The target is an aspartyl/asparaginyl beta-hydroxylase domain-containing protein from Alphaproteobacteria. Its site combines strands, loops and a short helical stretch, with many arginines and histidines among nonpolar side chains.

Target sequence: MDIGVPIRPLGEVDAKPLIDKVKSLDAEVWNSCDLRQKAYDVHSDTKSIVLLFARGWPNVRVEQYPGWPHLAREAVPLMADIIKKHYTDGGSIIRAMVANLVKGGTISEHYDAAPSFKYGHRIHVPLQTNDKVRFLIEGKRHIMKVGEAYEINNLKDHAVYNEGDEDRYHLVFDYVPPEVA

Starting antibody Fv: VH: EVQLVQSGAEVKKPGASVKVSCKASGYTLTDDWMHWVRQAPGQGLEWIGGIDPKDGDTKYRQKFQGRVTMTADTSTSTVYMELSSLRSEDTAVYYCARQEEDYDEFSDINAINVWGQGTLVTVSS VL: DVQVTQSPSSLSASVGDRVTITCRSSQSSSEPNEPGSISWYLHKPGKAPQLLIYEEKKRASGVPDRFSGSGSGTDFTLTISSLQPEDFATYYCMQNVRYPFTFGQGTKVEIK

Here is the predicted structure of the unmutated complex.
């Protein structure tokens, strides 16, 4: 959704249970839970554990994906609390994933313009990051902190460069409020 | 490589039915909706409808409602479109086309991007 | 239903020309800044339609960068910056925000 600003801070969240769970996962989980890339980009720099996915616009249906049994116990309470505090309740989480931007990796400049992004809110919760991660929205850097939540304006051009020596993990989810559904 | 291969051309009389097949390869049929689009001679492209092969849910353009049936056979990775009560105006090339959807942190796609080669259906007396 | 209307319905151009085709959605948007979802296709007789642009501005895989999309709301544009011999075809816009999906009537680009 175009929120009229590049980023909206949503305050502190209790991310520790999810952080601990994500850091306990082995490479097999990361390799088995990814989604197929289509028209853009290099997948080798990113991996995702997908929990929820929706497809078939405009006839949308939300499905549990292979990441669900691994992370839902920790991720769902976190997402639900953010939704309860900041959005109209009773909508749908149409996508949810834990995304790893590997050390030295990049997410090339892009925007997210599929119809469901026009009606939904894209929310990030940093689980692991460092001061050499450059998250750019409209060419300007924004600092995101572990244990805080942010809504980004994903309809605007954005890119992410992990120039650090550690992998970067974010919880990323899309929420469609009930007045839009 | 994602491919959609359609059945061959057909000649039908008015009032008959035609069933066109579309065999998918290079992806999992149940991941994405499949659509059908036609082009009559000298006309533009016209969306007929679509099917979700996962559960058989369908959406049809109203002008075809009651004459079109779309089905999927996941065991053969094939989608079918049957058009009944054919008229001369139904003479067209019929295409199947895959709606690709993928969403993650680094990209999104929602596009009807892979098309079958087309099937000519001729309706003549 | 959402109608999309293309302009012009045909045009004549030479190799190297800049070509612009417009697409207008009839969707009565209650949100003036609500973006549409428009795709652009190239279609030649005897071949399947080819996706050029999706989500208003995104080039499909393998599409040359002489093709670009722009616009928002109800008004959208396909631009070919330098027309090539293989670009003489009919072009269609399509909306996929709501069922039924609808195509523009087409724009035939002919050699001058």

All structures and binding outcomes here are computed predictions, not measurements. Numbering is sequential along each chain, not by an antibody scheme. Binder residues are marked heavy or light; all others are the target's. Each trial modifies the incumbent, the best design so far, and only improvements are carried forward.

## Trial 1: heavy 102

Heavy Asp102→Asn is predicted to roughly match the incumbent. The CDR-H3 aspartate only grazes Arg36, Lys38 and Phe53, and the amide is as loosely placed by Leu35, Gln37 and Phe53, so the charge seems to contribute little.

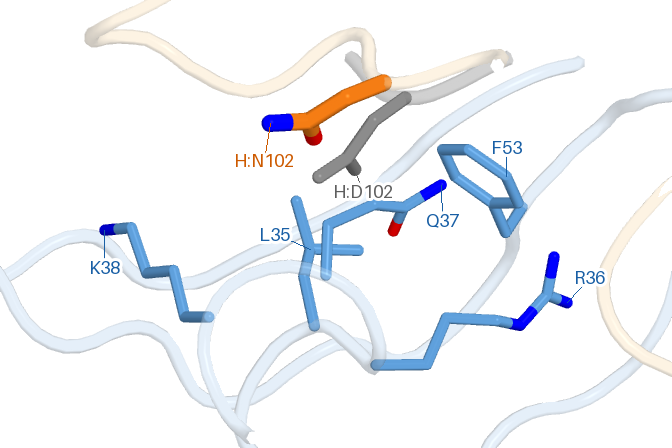
Heavy Asp102→Asn near Arg36, Lys38 and Phe53, with the old side chain gray, the new orange and target residues blue. The close-ups each come from a single predicted structure, whose polar contacts are dashed; the text goes by what most predictions agree on, which may be fewer bonds.

## Trial 2: heavy 108

With heavy Asp108→Leu, the binder is predicted to grip far worse. Despite the like charge of Asp112, this CDR-H3 aspartate rests against it and Phe117 and hydrogen-bonds to the backbone of Ala113 and Ala114. Leucine cannot make those bonds, though no reliable structure emerges to confirm the cause.

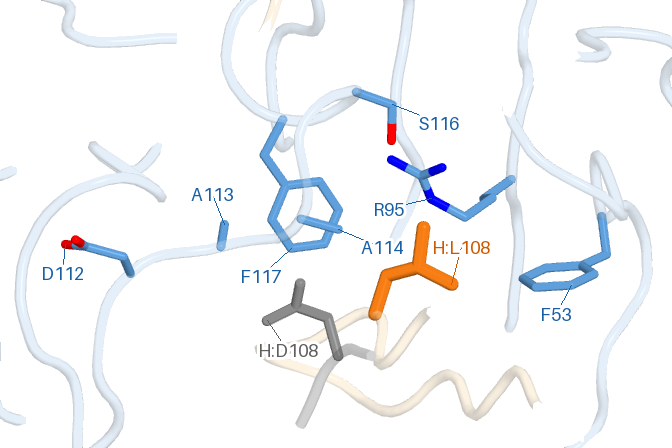
Heavy Asp108→Leu beside Asp112, Ala113, Ala114 and Phe117.

## Trial 3: heavy 33, light 59

Heavy Trp33→Pro with light Arg59→Tyr greatly weakens predicted binding. Proline scarcely reaches Gly56, which the tryptophan covers, and heavy Glu105 leaves Ile107 and His124. Light 59 makes no stable contact either way, which suggests, without proving, that proline is responsible.

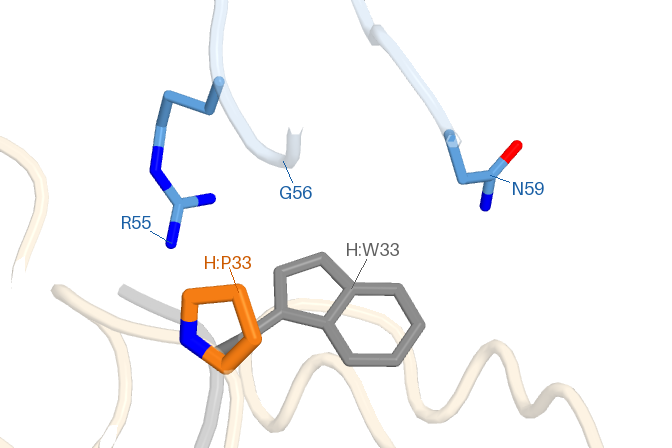
Heavy Trp33→Pro near Arg55, Gly56 and Asn59.

## Trial 4: heavy 105, light 35

Heavy Glu105→Trp with light Pro35→Tyr is predicted to fall far below the incumbent. The glutamate lies against Ala99, Ile107 and His124 and pairs with Arg168; tryptophan forfeits that salt bridge and shifts toward Phe53, Met97 and Val172. The light-chain tyrosine adds contact with Tyr119, but the new packing apparently cannot compensate.

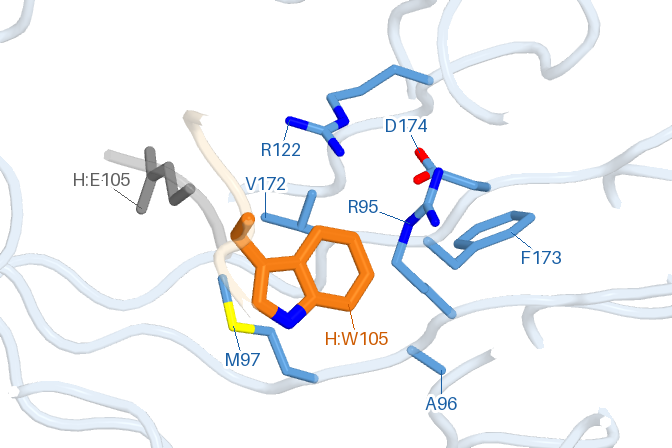
Heavy Glu105→Trp among Arg95, Met97, Arg122 and Val172.

## Trial 5: heavy 101

With heavy Glu101→Gln, the modelled grip is far worse. The CDR-H3 glutamate hydrogen-bonds to the backbone of Gly56 and Trp57; glutamine holds only Gly56, and neighbouring loop contacts loosen. A carboxylate, accepting bonds through both oxygens, probably suits this backbone better.

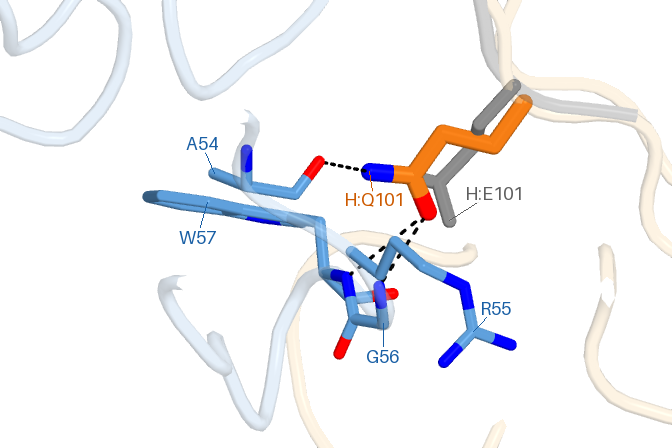
Heavy Glu101→Gln beside Arg55, Gly56 and Trp57.

## Trial 6: heavy 108

Heavy Asp108→Glu greatly weakens predicted binding. The residue trades its bonds to Ala113 and Ala114 for a backbone bond to Tyr40, while heavy Tyr103 leaves Ala114 and Phe117. Charge alone appears insufficient here.

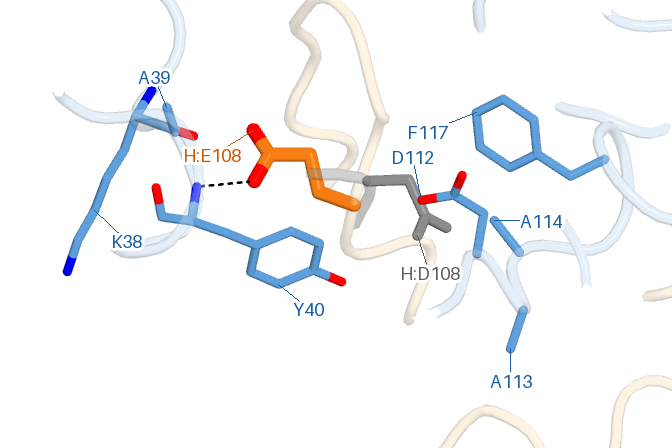
Heavy Asp108→Glu with Tyr40, Ala113 and Ala114.

## Trial 7: heavy 102

Heavy Asp102→Tyr is predicted to outperform the incumbent and is carried forward. Where aspartate hardly engages, the ring lies against Arg36, Gln37, Tyr40 and Val42, and heavy Asp32 gains a salt bridge to Arg36. Filling this space plausibly outweighs the contacts heavy Glu105 loses with Ile107 and His110.

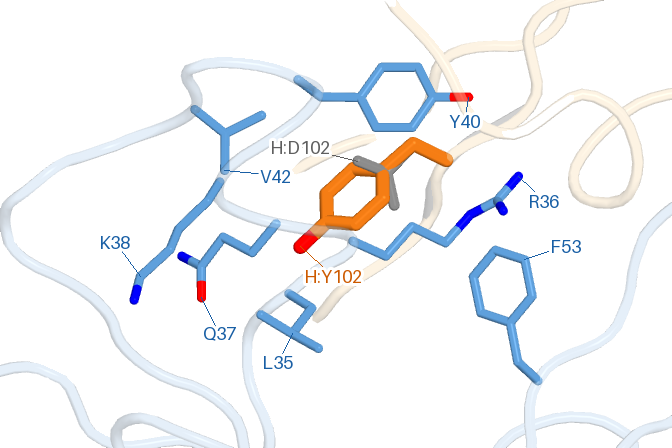
Heavy Asp102→Tyr among Arg36, Gln37, Tyr40 and Val42.

## Trial 8: heavy 32

With heavy Asp32→Glu, the expected grip is about the same, so aspartate stays. Either acid pairs with Arg36 and hydrogen-bonds to Tyr40, suggesting that this CDR-H1 position tolerates extra length.

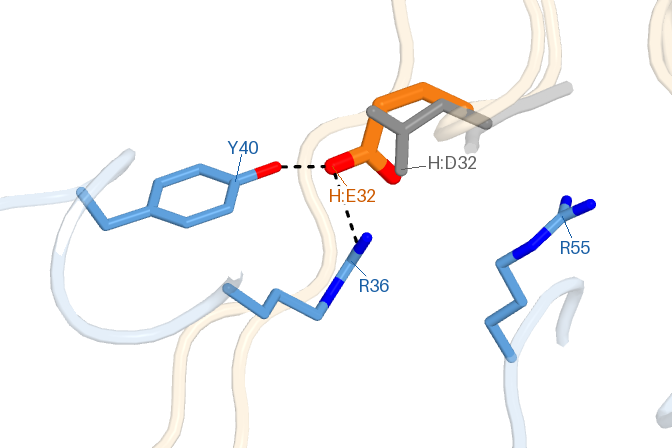
Heavy Asp32→Glu near Arg36 and Tyr40.

## Trial 9: heavy 32 and 102

Heavy Asp32→Asn with heavy Tyr102→His weakens predicted binding. Asparagine loses the links to Arg36 and Tyr40, while the smaller histidine ring touches both but gives up Gln37 and Val42. Either loss could be responsible.

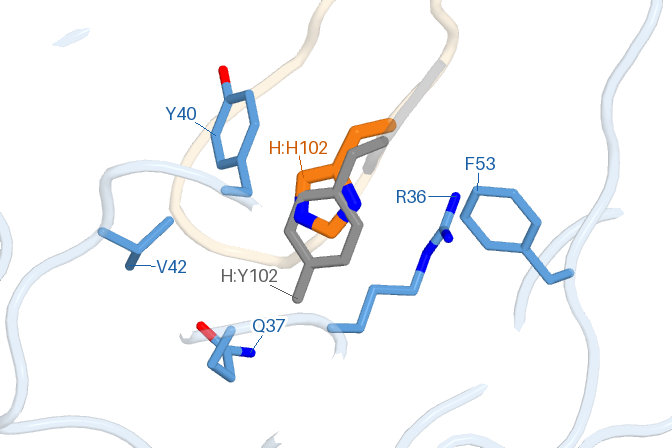
Heavy Tyr102→His among Arg36, Gln37, Tyr40 and Val42.

## Trial 10: heavy 106

Heavy Phe106→Trp surpasses the incumbent in prediction and is kept. The larger CDR-H3 ring retains Ile107 and His110, exchanging Thr46 and Val160 for His43 and Ser108, and its backbone bonds to His110. Heavy Glu105 regains Ile107 and His110, suggesting a better-seated loop.

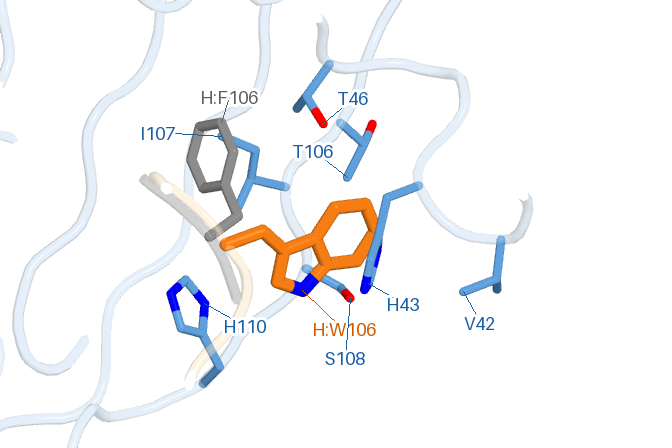
Heavy Phe106→Trp among His43, Ile107, Ser108 and His110.

## Trial 11: heavy 32, light 33

With heavy Asp32→Asn and light Asn33→Trp, the computed grip is far worse. Tryptophan brings a previously unengaged CDR-L1 position against Tyr119, but the neutral amide again loses the Arg36 salt bridge. That loss is a likely contributor, although it is not isolated.

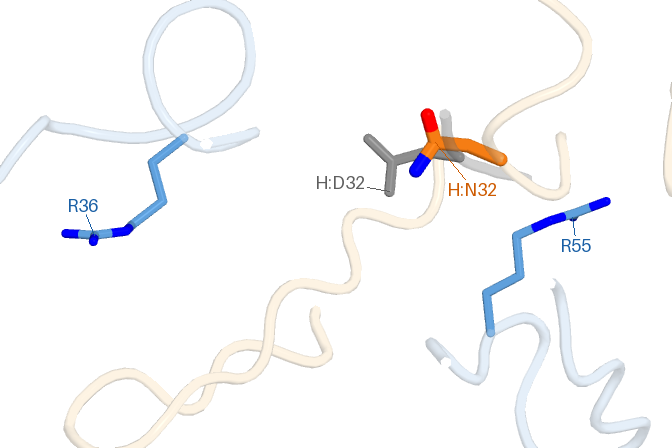
Heavy Asp32→Asn near Arg36 and Arg55.

## Trial 12: heavy 108

Heavy Asp108→Lys greatly weakens predicted binding. The complex cannot be placed with confidence, but a long cation that donates hydrogen bonds presumably cannot replace aspartate at the backbone of Ala113 and Ala114, even with acidic Asp112 nearby.

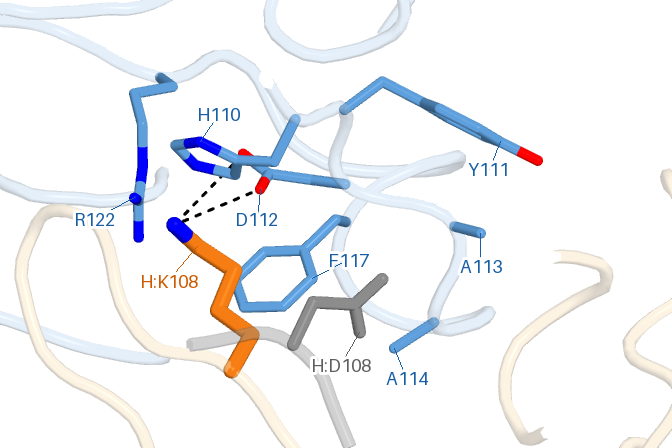
Heavy Asp108→Lys with Asp112, Ala113 and Ala114.

## Trial 13: heavy 59, light 55

Heavy Lys59→His with light Glu55→Asp is predicted to underperform the incumbent. In CDR-H2, histidine nearly loses the lysine's contact with Asn59. In CDR-L2, aspartate keeps Ala113 but drops the bond to the Ala114 backbone. Shorter reach at either position may explain the decline.

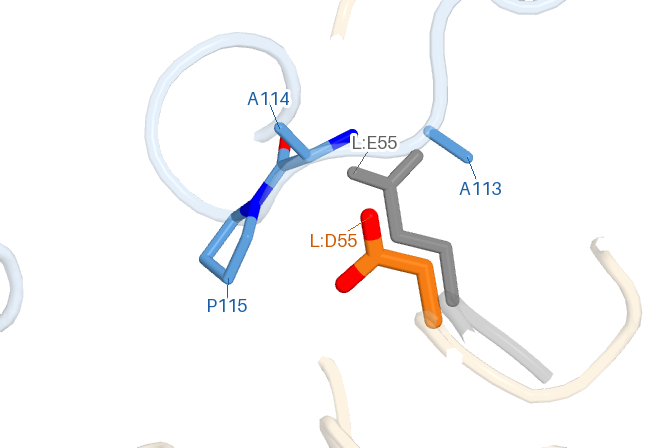
Light Glu55→Asp beside Ala113, Ala114 and Pro115.

## Trial 14: heavy 108, light 56

With heavy Asp108→Glu and light Glu56→Asp, the predicted grip is far worse. Here the glutamate preserves the original contacts, and the shortened light-chain acid still pairs with Lys118. Heavy Asp31 loses its hold on Arg36, but the local contacts do not explain so large a drop.

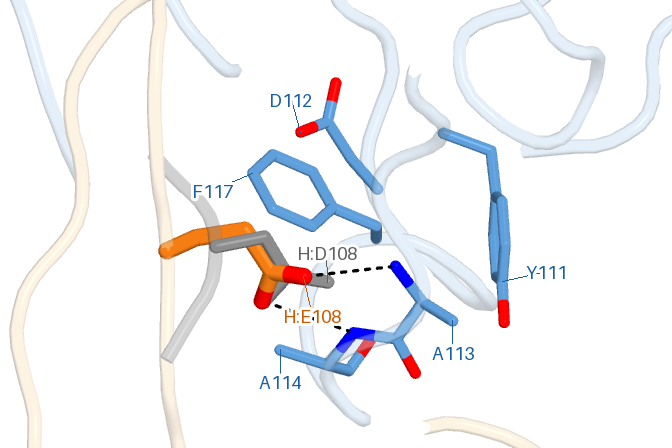
Heavy Asp108→Glu beside Asp112, Ala113, Ala114 and Phe117.

## Trial 15: light 99

Light Tyr99→Val weakens modelled binding. Both CDR-L3 side chains touch Pro58, but an aromatic face probably suits the proline ring better. Elsewhere, heavy Asp57 loses its bond to Asn59 and light Ser37 leaves Pro115.

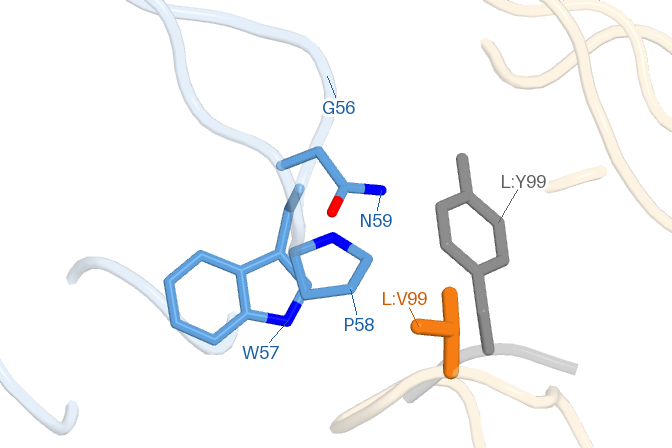
Light Tyr99→Val near Trp57, Pro58 and Asn59.

## Trial 16: heavy 104, light 101

Heavy Asp104→Thr with light Phe101→Leu is predicted to outperform the incumbent, and both substitutions are kept. The aspartate only brushes Ser48, Met97 and Arg122, whereas threonine bonds to Arg122 through its own backbone. Leucine maintains the phenylalanine's contact with Pro58. A neutral residue may settle CDR-H3 better, but neither substitution can be credited alone.

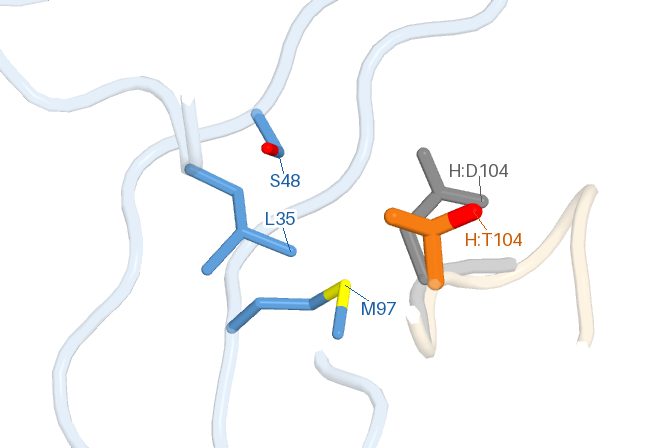
Heavy Asp104→Thr near Leu35, Ser48 and Met97.

## Trial 17: heavy 30 and 101

With heavy Thr30→Glu and heavy Glu101→Leu, the expected grip is far worse, and no dependable structure results. The threonine merely skims Arg55, whereas heavy Glu101 bonds to the backbone of Gly56 and Trp57. Losing that carboxylate is the likelier cause, given the result with glutamine.

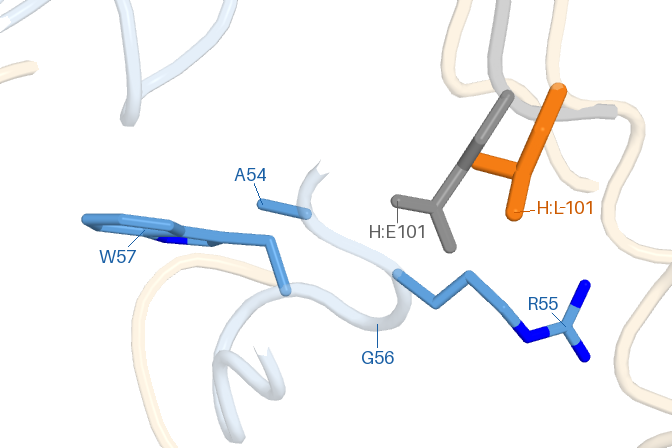
Heavy Glu101→Leu with Arg55, Gly56 and Trp57.

## The resulting design

The best design, from trial 16, carries heavy Asp102→Tyr, heavy Asp104→Thr, heavy Phe106→Trp and light Phe101→Leu. It is predicted to bind far better than the start, with a confidently modelled interface.

Final sequence: VH: EVQLVQSGAEVKKPGASVKVSCKASGYTLTDDWMHWVRQAPGQGLEWIGGIDPKDGDTKYRQKFQGRVTMTADTSTSTVYMELSSLRSEDTAVYYCARQEEYYTEWSDINAINVWGQGTLVTVSS VL: DVQVTQSPSSLSASVGDRVTITCRSSQSSSEPNEPGSISWYLHKPGKAPQLLIYEEKKRASGVPDRFSGSGSGTDFTLTISSLQPEDFATYYCMQNVRYPLTFGQGTKVEIK

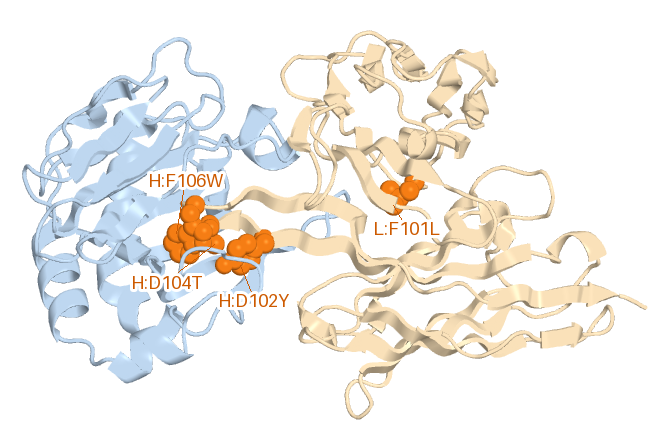
The final complex, with the target pale blue, the binder pale orange and side chains that differ from the start as orange spheres.

The predictions favor an interface carried by CDR-H3, combining precisely placed acids with large aromatic rings. Heavy Glu101 and heavy Asp108 bond to target backbone, and even close analogues fare poorly. Heavy Glu105 pairs with Arg168, and either acid at heavy 32 pairs with Arg36. Tyrosine is favored at heavy 102, finally lying against Leu35 and Arg36, and tryptophan at heavy 106, against Thr46, Lys47 and Ile107.

Around this core, the predictions favor tyrosine at light 99 over Pro58. Paired substitutions give weaker support to heavy Trp33, heavy Thr104, light Leu101 and the reach of heavy Lys59 and light Glu55. They disfavor neutralizing the engaged acids, lengthening heavy Asp108, or adding aromatic contact at the expense of a salt bridge.